# Mutating a nanobody against an archaeal transcription elongation factor

The target was a transcription elongation factor from the archaeal group Nitrososphaerota, or possibly one domain of it. The site consisted of a beta strand, a neighboring helix and the loops around them.

Target sequence: MGRKRRKVIKVTRRKLPKVFSCPQCGMASIRVLINSEEPSKVVCGSCGLTWEKANVSKRKEAIDLYNEFVDEFMSRRG

Starting nanobody: QVQLQESGGGLVQAGGSLRVSCAASGRTAGRYSMAWFRQAPGKEREFLAAMDRFGDTEYGDSVRGRFTISRDYAKNSVDLQLDGLRPEDTAVYYCAATGGFLPSESEEEYYYWGQGTQVTVSS

Residues are numbered sequentially along each chain, not by an antibody scheme. All structures and effects on binding here were predicted by a model, so they are plausible guesses rather than measurements.

In the starting model, the nanobody's three binding loops, CDR1 to CDR3, met the target's strand around Leu49 to Glu52 and its helix around Phe69 to Ser75. A script chose the mutations, and each design was built on the best design so far and ranked against it.

1. The first design combined G99D and F101Y in CDR3. Gly99 had made a backbone-to-backbone hydrogen bond with target Glu52. Phe101 had nestled among target Leu49, Trp51, Phe69, Glu72 and Phe73, with its backbone hydrogen-bonded to Glu72. The design ranked far lower, and the model could not place it reliably. Aspartate may have been repelled by Glu52, or tyrosine's hydroxyl may have suited the greasy patch poorly.

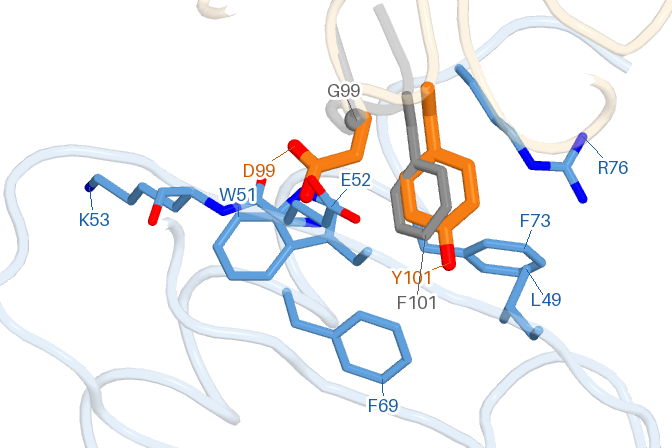
F101Y and G99D laid onto the earlier pose, with old side chains in gray, new ones in orange, and target residues including Trp51, Glu52 and Phe73 in blue. Only one of the repeated predictions is pictured each time, with dashes for its possible hydrogen bonds; some don't hold up in repeat predictions, and the text doesn't count them.

2. Y111F removed the hydroxyl from a CDR3 tyrosine that had rested against Pro39 and Ala54 in the target's loops. This design ranked lower. Phenylalanine kept those contacts and also reached target Glu38, so lost packing did not explain the result. Perhaps the hydroxyl suited this partly polar edge of the site.

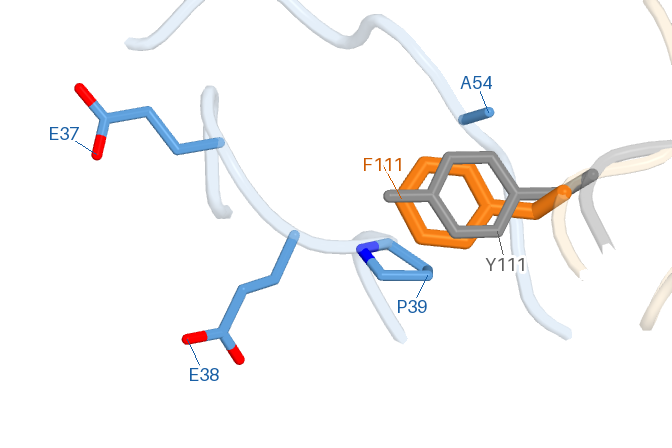
Y111F beside target Glu37, Glu38, Pro39 and Ala54.

3. F101I, L102I and Y111G changed CDR3 together. Phe101 had filled the hydrophobic patch, Leu102 had lain against target Glu72, Ser75 and Arg76, and Tyr111 had covered target Pro39 and Ala54. The combination ranked far lower and gave no dependable binding geometry. Losing both aromatic rings probably removed much of the loop's packing surface, though no single mutation could be blamed.

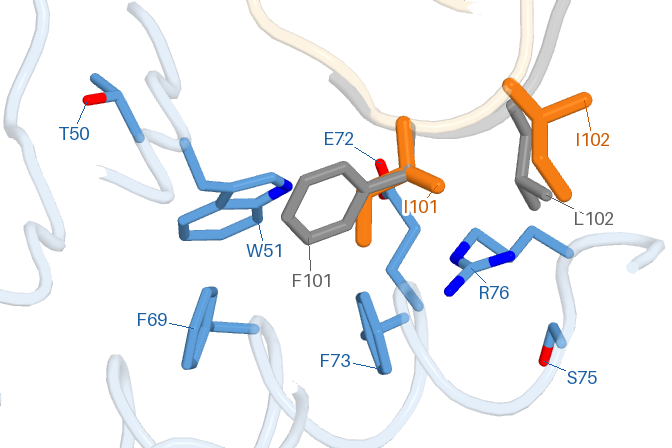
F101I and L102I laid onto the earlier pose, near target Trp51, Phe69, Glu72, Phe73 and Arg76.

4. In CDR2, F54W enlarged a ring that had leaned on target Arg76. It ranked higher and became the best design so far. Tryptophan had the same partner, so the gain may have come from its broader, electron-rich ring, which generally stacks well against arginine's flat, positively charged end.

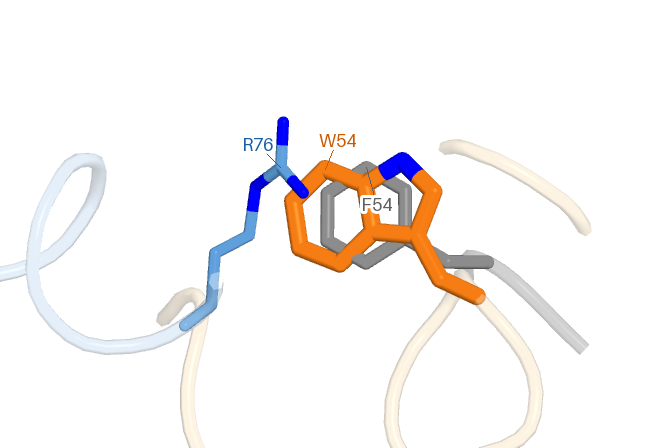
F54W next to target Arg76.

5. Next came S33V in CDR1 and G100A in CDR3. Ser33 had made no consistent contact with the target, while Gly100 had only grazed target Trp51, Glu52 and Glu72. The pair ranked higher, and both mutations were carried forward with Trp54. Neither new residue gained a contact, and the nanobody's Leu102 lost its packing against target Ser75. The contacts thus offered no explanation, although valine or alanine might have steadied a loop.

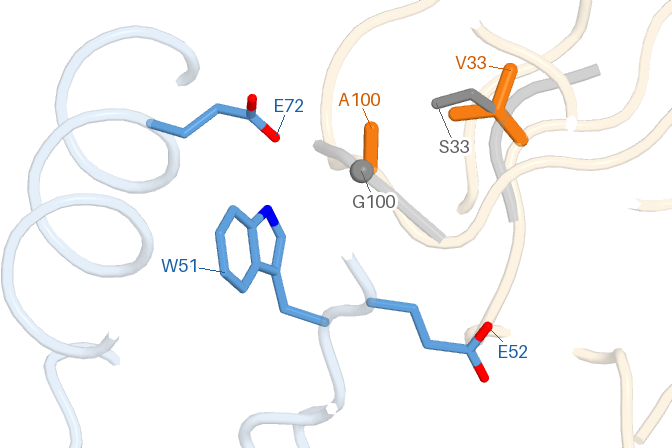
G100A and S33V, with target Trp51, Glu52 and Glu72.

6. Y111A cut the tyrosine lying against target Pro39 and Ala54 down to a methyl side chain. The result ranked lower than the best design so far. Alanine only brushed those residues. Since phenylalanine had also fallen short here, the position seemed to favor the whole tyrosine, hydroxyl included.

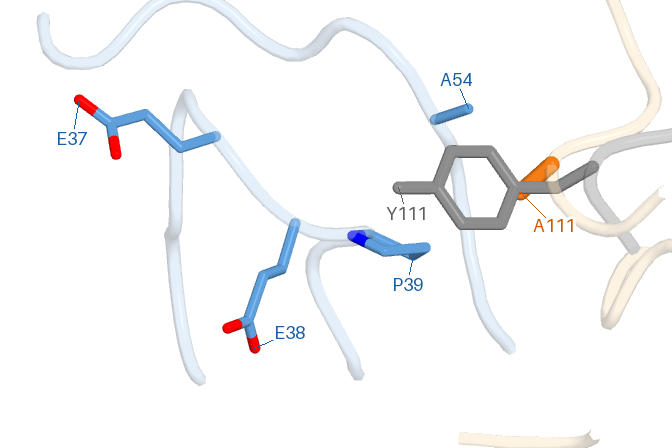
Y111A with target Glu37, Glu38, Pro39 and Ala54.

7. This design joined W54F, A100N and Y111A. Trp54 had rested on target Arg76, Ala100 had skimmed target Trp51, Glu52 and Glu72, and Tyr111 had met target Pro39 and Ala54. It ranked far lower, with its placement left uncertain. Y111A had already been costly alone, and the smaller ring at 54 or crowding by asparagine at 100 may have added to the loss.

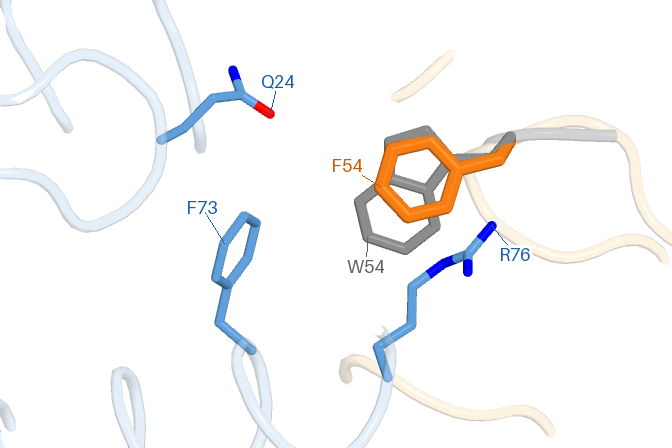
W54F laid onto the earlier pose, near target Gln24, Phe73 and Arg76.

8. Y32R replaced a CDR1 tyrosine that had both packed against target Glu52 and hydrogen-bonded to it. This mutation alone ranked far lower, and no trustworthy complex emerged. Arginine can form a salt bridge with glutamate, but the rigid ring and well-placed hydroxyl of tyrosine apparently mattered more than an opposite charge.

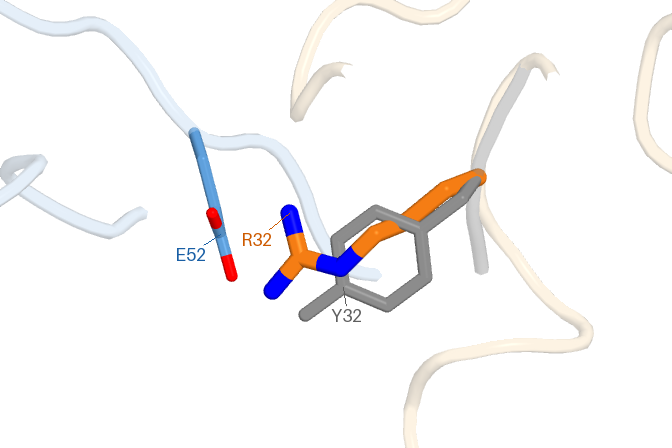
Y32R laid onto the earlier pose beside target Glu52.

9. F101L put leucine in place of the ring seated among target Leu49, Trp51, Phe69, Glu72 and Phe73. The design ranked far lower. Leucine lost Leu49 but kept the other contacts, including the backbone hydrogen bond to Glu72. Meanwhile, the nanobody's Trp54 gained packing against target Leu49 and Phe73 and a hydrogen bond to target Gln24. Those gains did not compensate, which suggested that this aromatic-rich patch needed the size and flat shape of phenylalanine as well as its hydrophobicity.

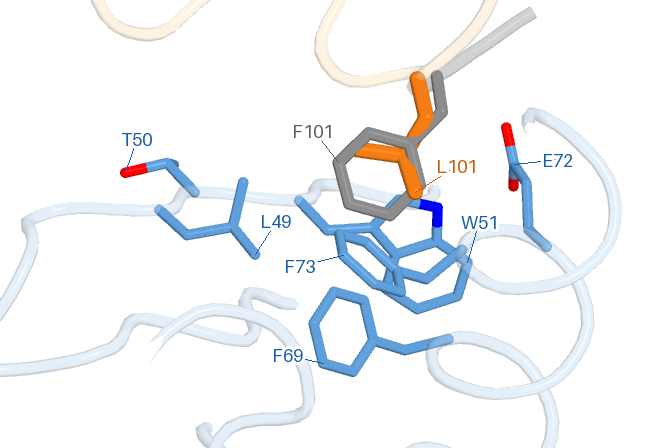
F101L among target Leu49, Trp51, Phe69, Glu72 and Phe73.

10. W54F, this time alone, restored the original residue where tryptophan had lain against target Arg76. The reversal ranked lower. Phenylalanine still reached Arg76, which agreed with design 4 and supported the idea that the larger ring made more of the same contact.

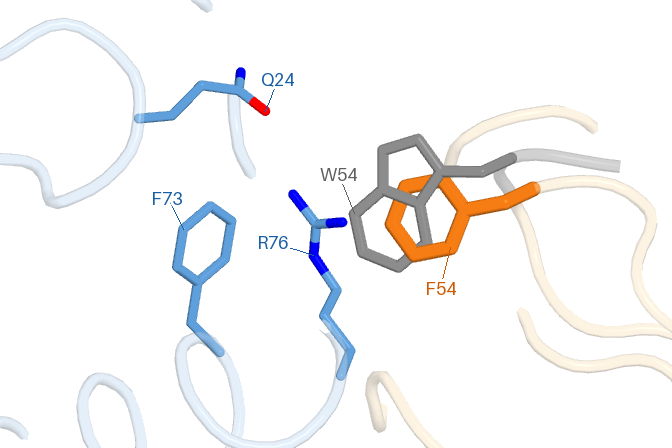
W54F with target Gln24, Phe73 and Arg76.

11. R31Y, D56G and G99I placed a mutation in each CDR. Arg31 had lightly touched target Thr50, Asp56 had lacked a steady partner on the target, and Gly99 had paired with the backbone of target Glu52. Together they ranked far lower, and the model settled on no clear pose. Branched isoleucine may have obstructed the close approach of the two backbones, though the other mutations could have contributed.

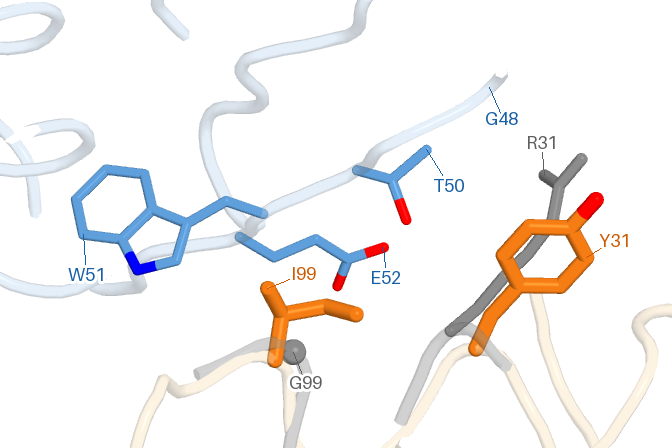
G99I and R31Y laid onto the earlier pose, along target Gly48, Thr50, Trp51 and Glu52.

12. Y32H, G99Y and A100H all fell around target Glu52. Tyr32 and Gly99 had hydrogen-bonded to it, and Ala100 had just reached it. This design also ranked far lower, without a reliable pose. Bulky rings at 99 and 100 plausibly crowded the target's strand, and histidine may have been too short to replace the tyrosine's bond.

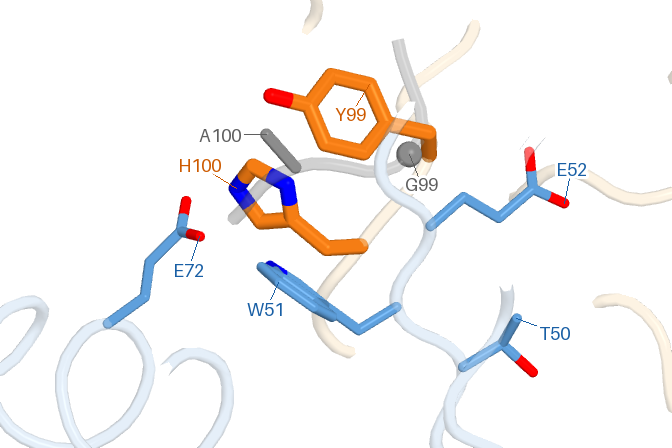
G99Y and A100H near target Thr50, Trp51, Glu52 and Glu72.

13. Y32D and Y112N replaced the CDR1 and CDR3 tyrosines that had hydrogen-bonded to target Glu52. The double mutant ranked far lower and could not be positioned with confidence. The shorter side chains probably failed to reach the glutamate, and aspartate would have brought a like charge near it.

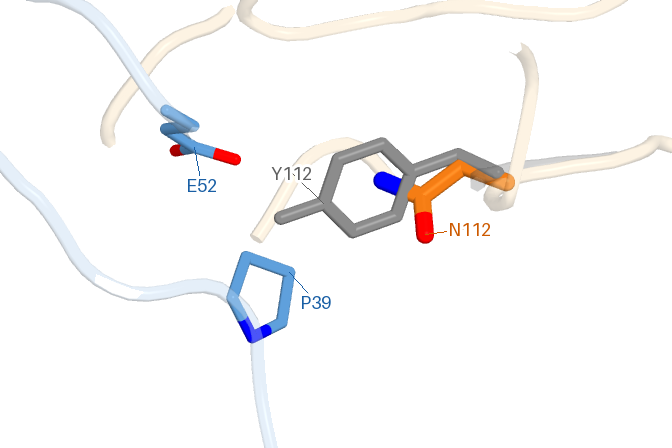
Y112N laid onto the earlier pose, with target Pro39 and Glu52.

14. T98S, L102R and E109D all lay in CDR3. Thr98 and Glu109 had made no lasting target contact, while Leu102 had rested against target Glu72 and Arg76. The design ranked higher and became the best design so far, with all three mutations kept. Arg102 only grazed target Ser75 and Arg76, but contacts shifted elsewhere. The nanobody's Tyr32 gained packing against target Thr50, and its Trp54 gained packing against target Phe73 and a hydrogen bond to target Gln24. Its Phe101 lost the backbone bond to target Glu72, and its Tyr111 lost packing against target Ala54. The nanobody may have settled into a better fit, but which mutation was responsible remained unknown.

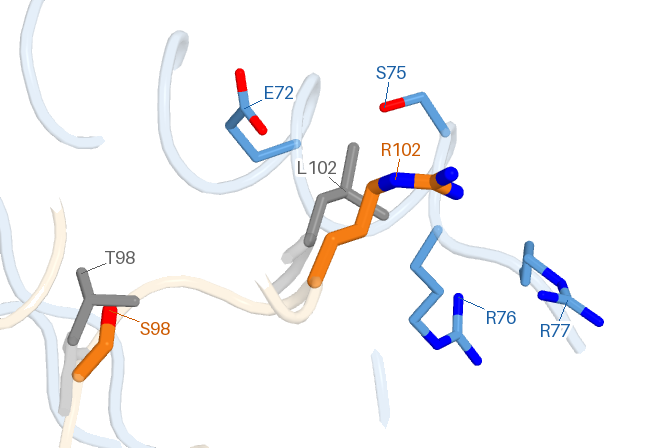
L102R and T98S, with target Glu72, Ser75, Arg76 and Arg77.

15. A100T, F101D and Y112S came next. Ala100 had brushed target Trp51 and Glu52, Phe101 had occupied the hydrophobic patch, and Tyr112 had bonded to and lain against target Glu52. Compared with the best design so far, this one ranked far lower and yielded no convincing complex. Burying aspartate among hydrophobic residues was probably costly, as losing the tyrosine may also have been.

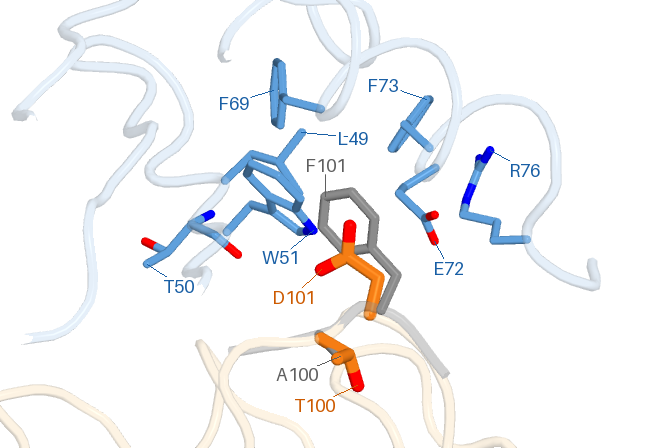
F101D and A100T laid onto the earlier pose, near target Leu49, Trp51, Phe69 and Phe73.

16. E58I in CDR2 accompanied F101I and Y112W. Glu58 had held no steady target contact, Phe101 had bridged the target's strand and helix, and Tyr112 had engaged target Glu52. The trio ranked far lower, and its pose was uncertain. Isoleucine, like leucine, may have filled the patch poorly, and tryptophan lacked the tyrosine's hydroxyl.

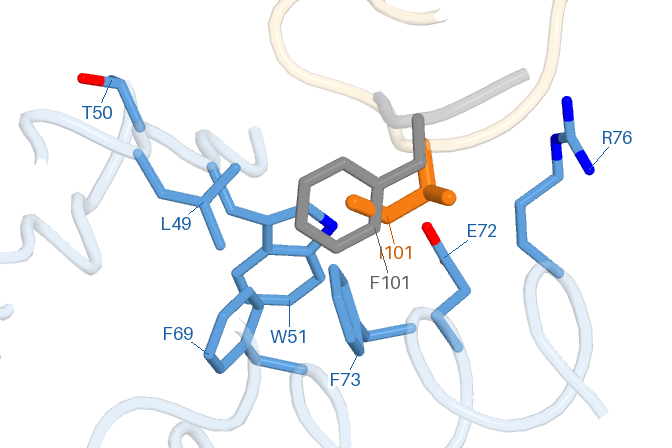
F101I among target Leu49, Trp51, Phe69, Glu72 and Phe73.

17. R31Y, R53Y and Y111R exchanged arginines and tyrosines. Arg31 had skimmed target Gly48 and Thr50, Arg53 in CDR2 had hydrogen-bonded to the backbone of Thr50, and Tyr111 had rested on target Pro39. The design ranked far lower, with no well-defined placement. Losing the bond to the strand or the ring against proline could have accounted for this, but the effects were not separable.

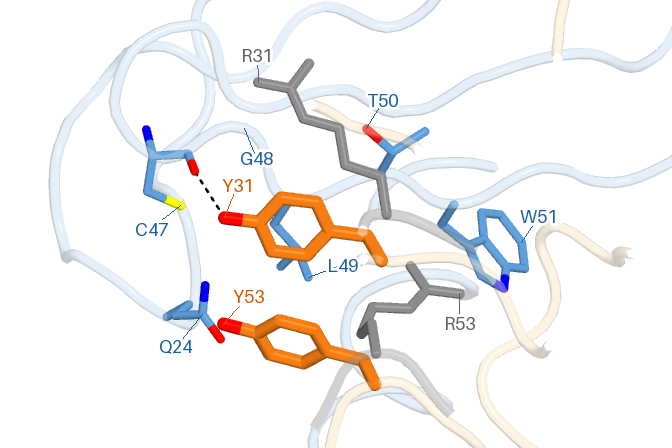
R31Y and R53Y near target Gln24, Gly48, Leu49 and Thr50.

The best design overall was design 14, which carried S33V, F54W, T98S, G100A, L102R and E109D. It ranked far higher than the starting nanobody, and its interface was predicted with confidence.

Final sequence: QVQLQESGGGLVQAGGSLRVSCAASGRTAGRYVMAWFRQAPGKEREFLAAMDRWGDTEYGDSVRGRFTISRDYAKNSVDLQLDGLRPEDTAVYYCAASGAFRPSESEEDYYYWGQGTQVTVSS

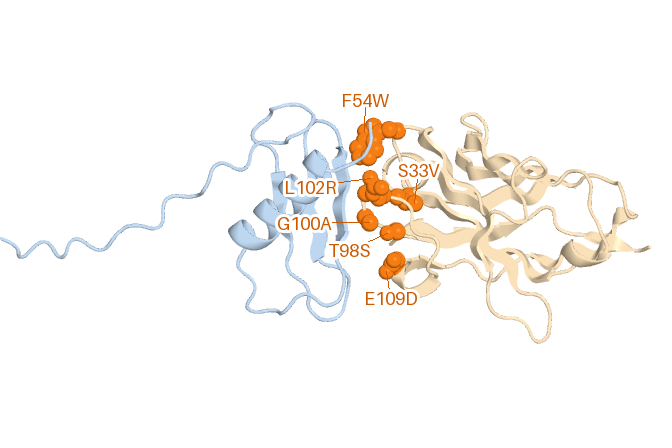
The whole final complex, with the target in pale blue, the nanobody in pale orange, and side chains that differ from the start as orange spheres.

The predictions favored a binder that combined aromatic packing with hydrogen bonds along the target's strand. Phenylalanine at nanobody position 101 suited the patch formed by target Leu49, Trp51, Phe69, Glu72 and Phe73. Tryptophan was preferred to phenylalanine at 54, where it finally lay against target Leu49, Phe73 and Arg76 and bonded to Gln24. The nanobody's Tyr32, Tyr112 and Gly99 backbone held target Glu52, its Arg53 bonded to the backbone of target Thr50, and its Tyr111 covered target Pro39.

The predictions argued against leucine at nanobody position 101, arginine at 32, and phenylalanine or alanine at 111. Less directly, because these mutations came only in combinations, they favored keeping Gly99, Arg53 and Tyr112, using a small residue at 100, and avoiding polar or charged groups at 101. The room for change appeared to lie at positions 33, 98, 102 and 109, at or beyond the edge of the modelled interface.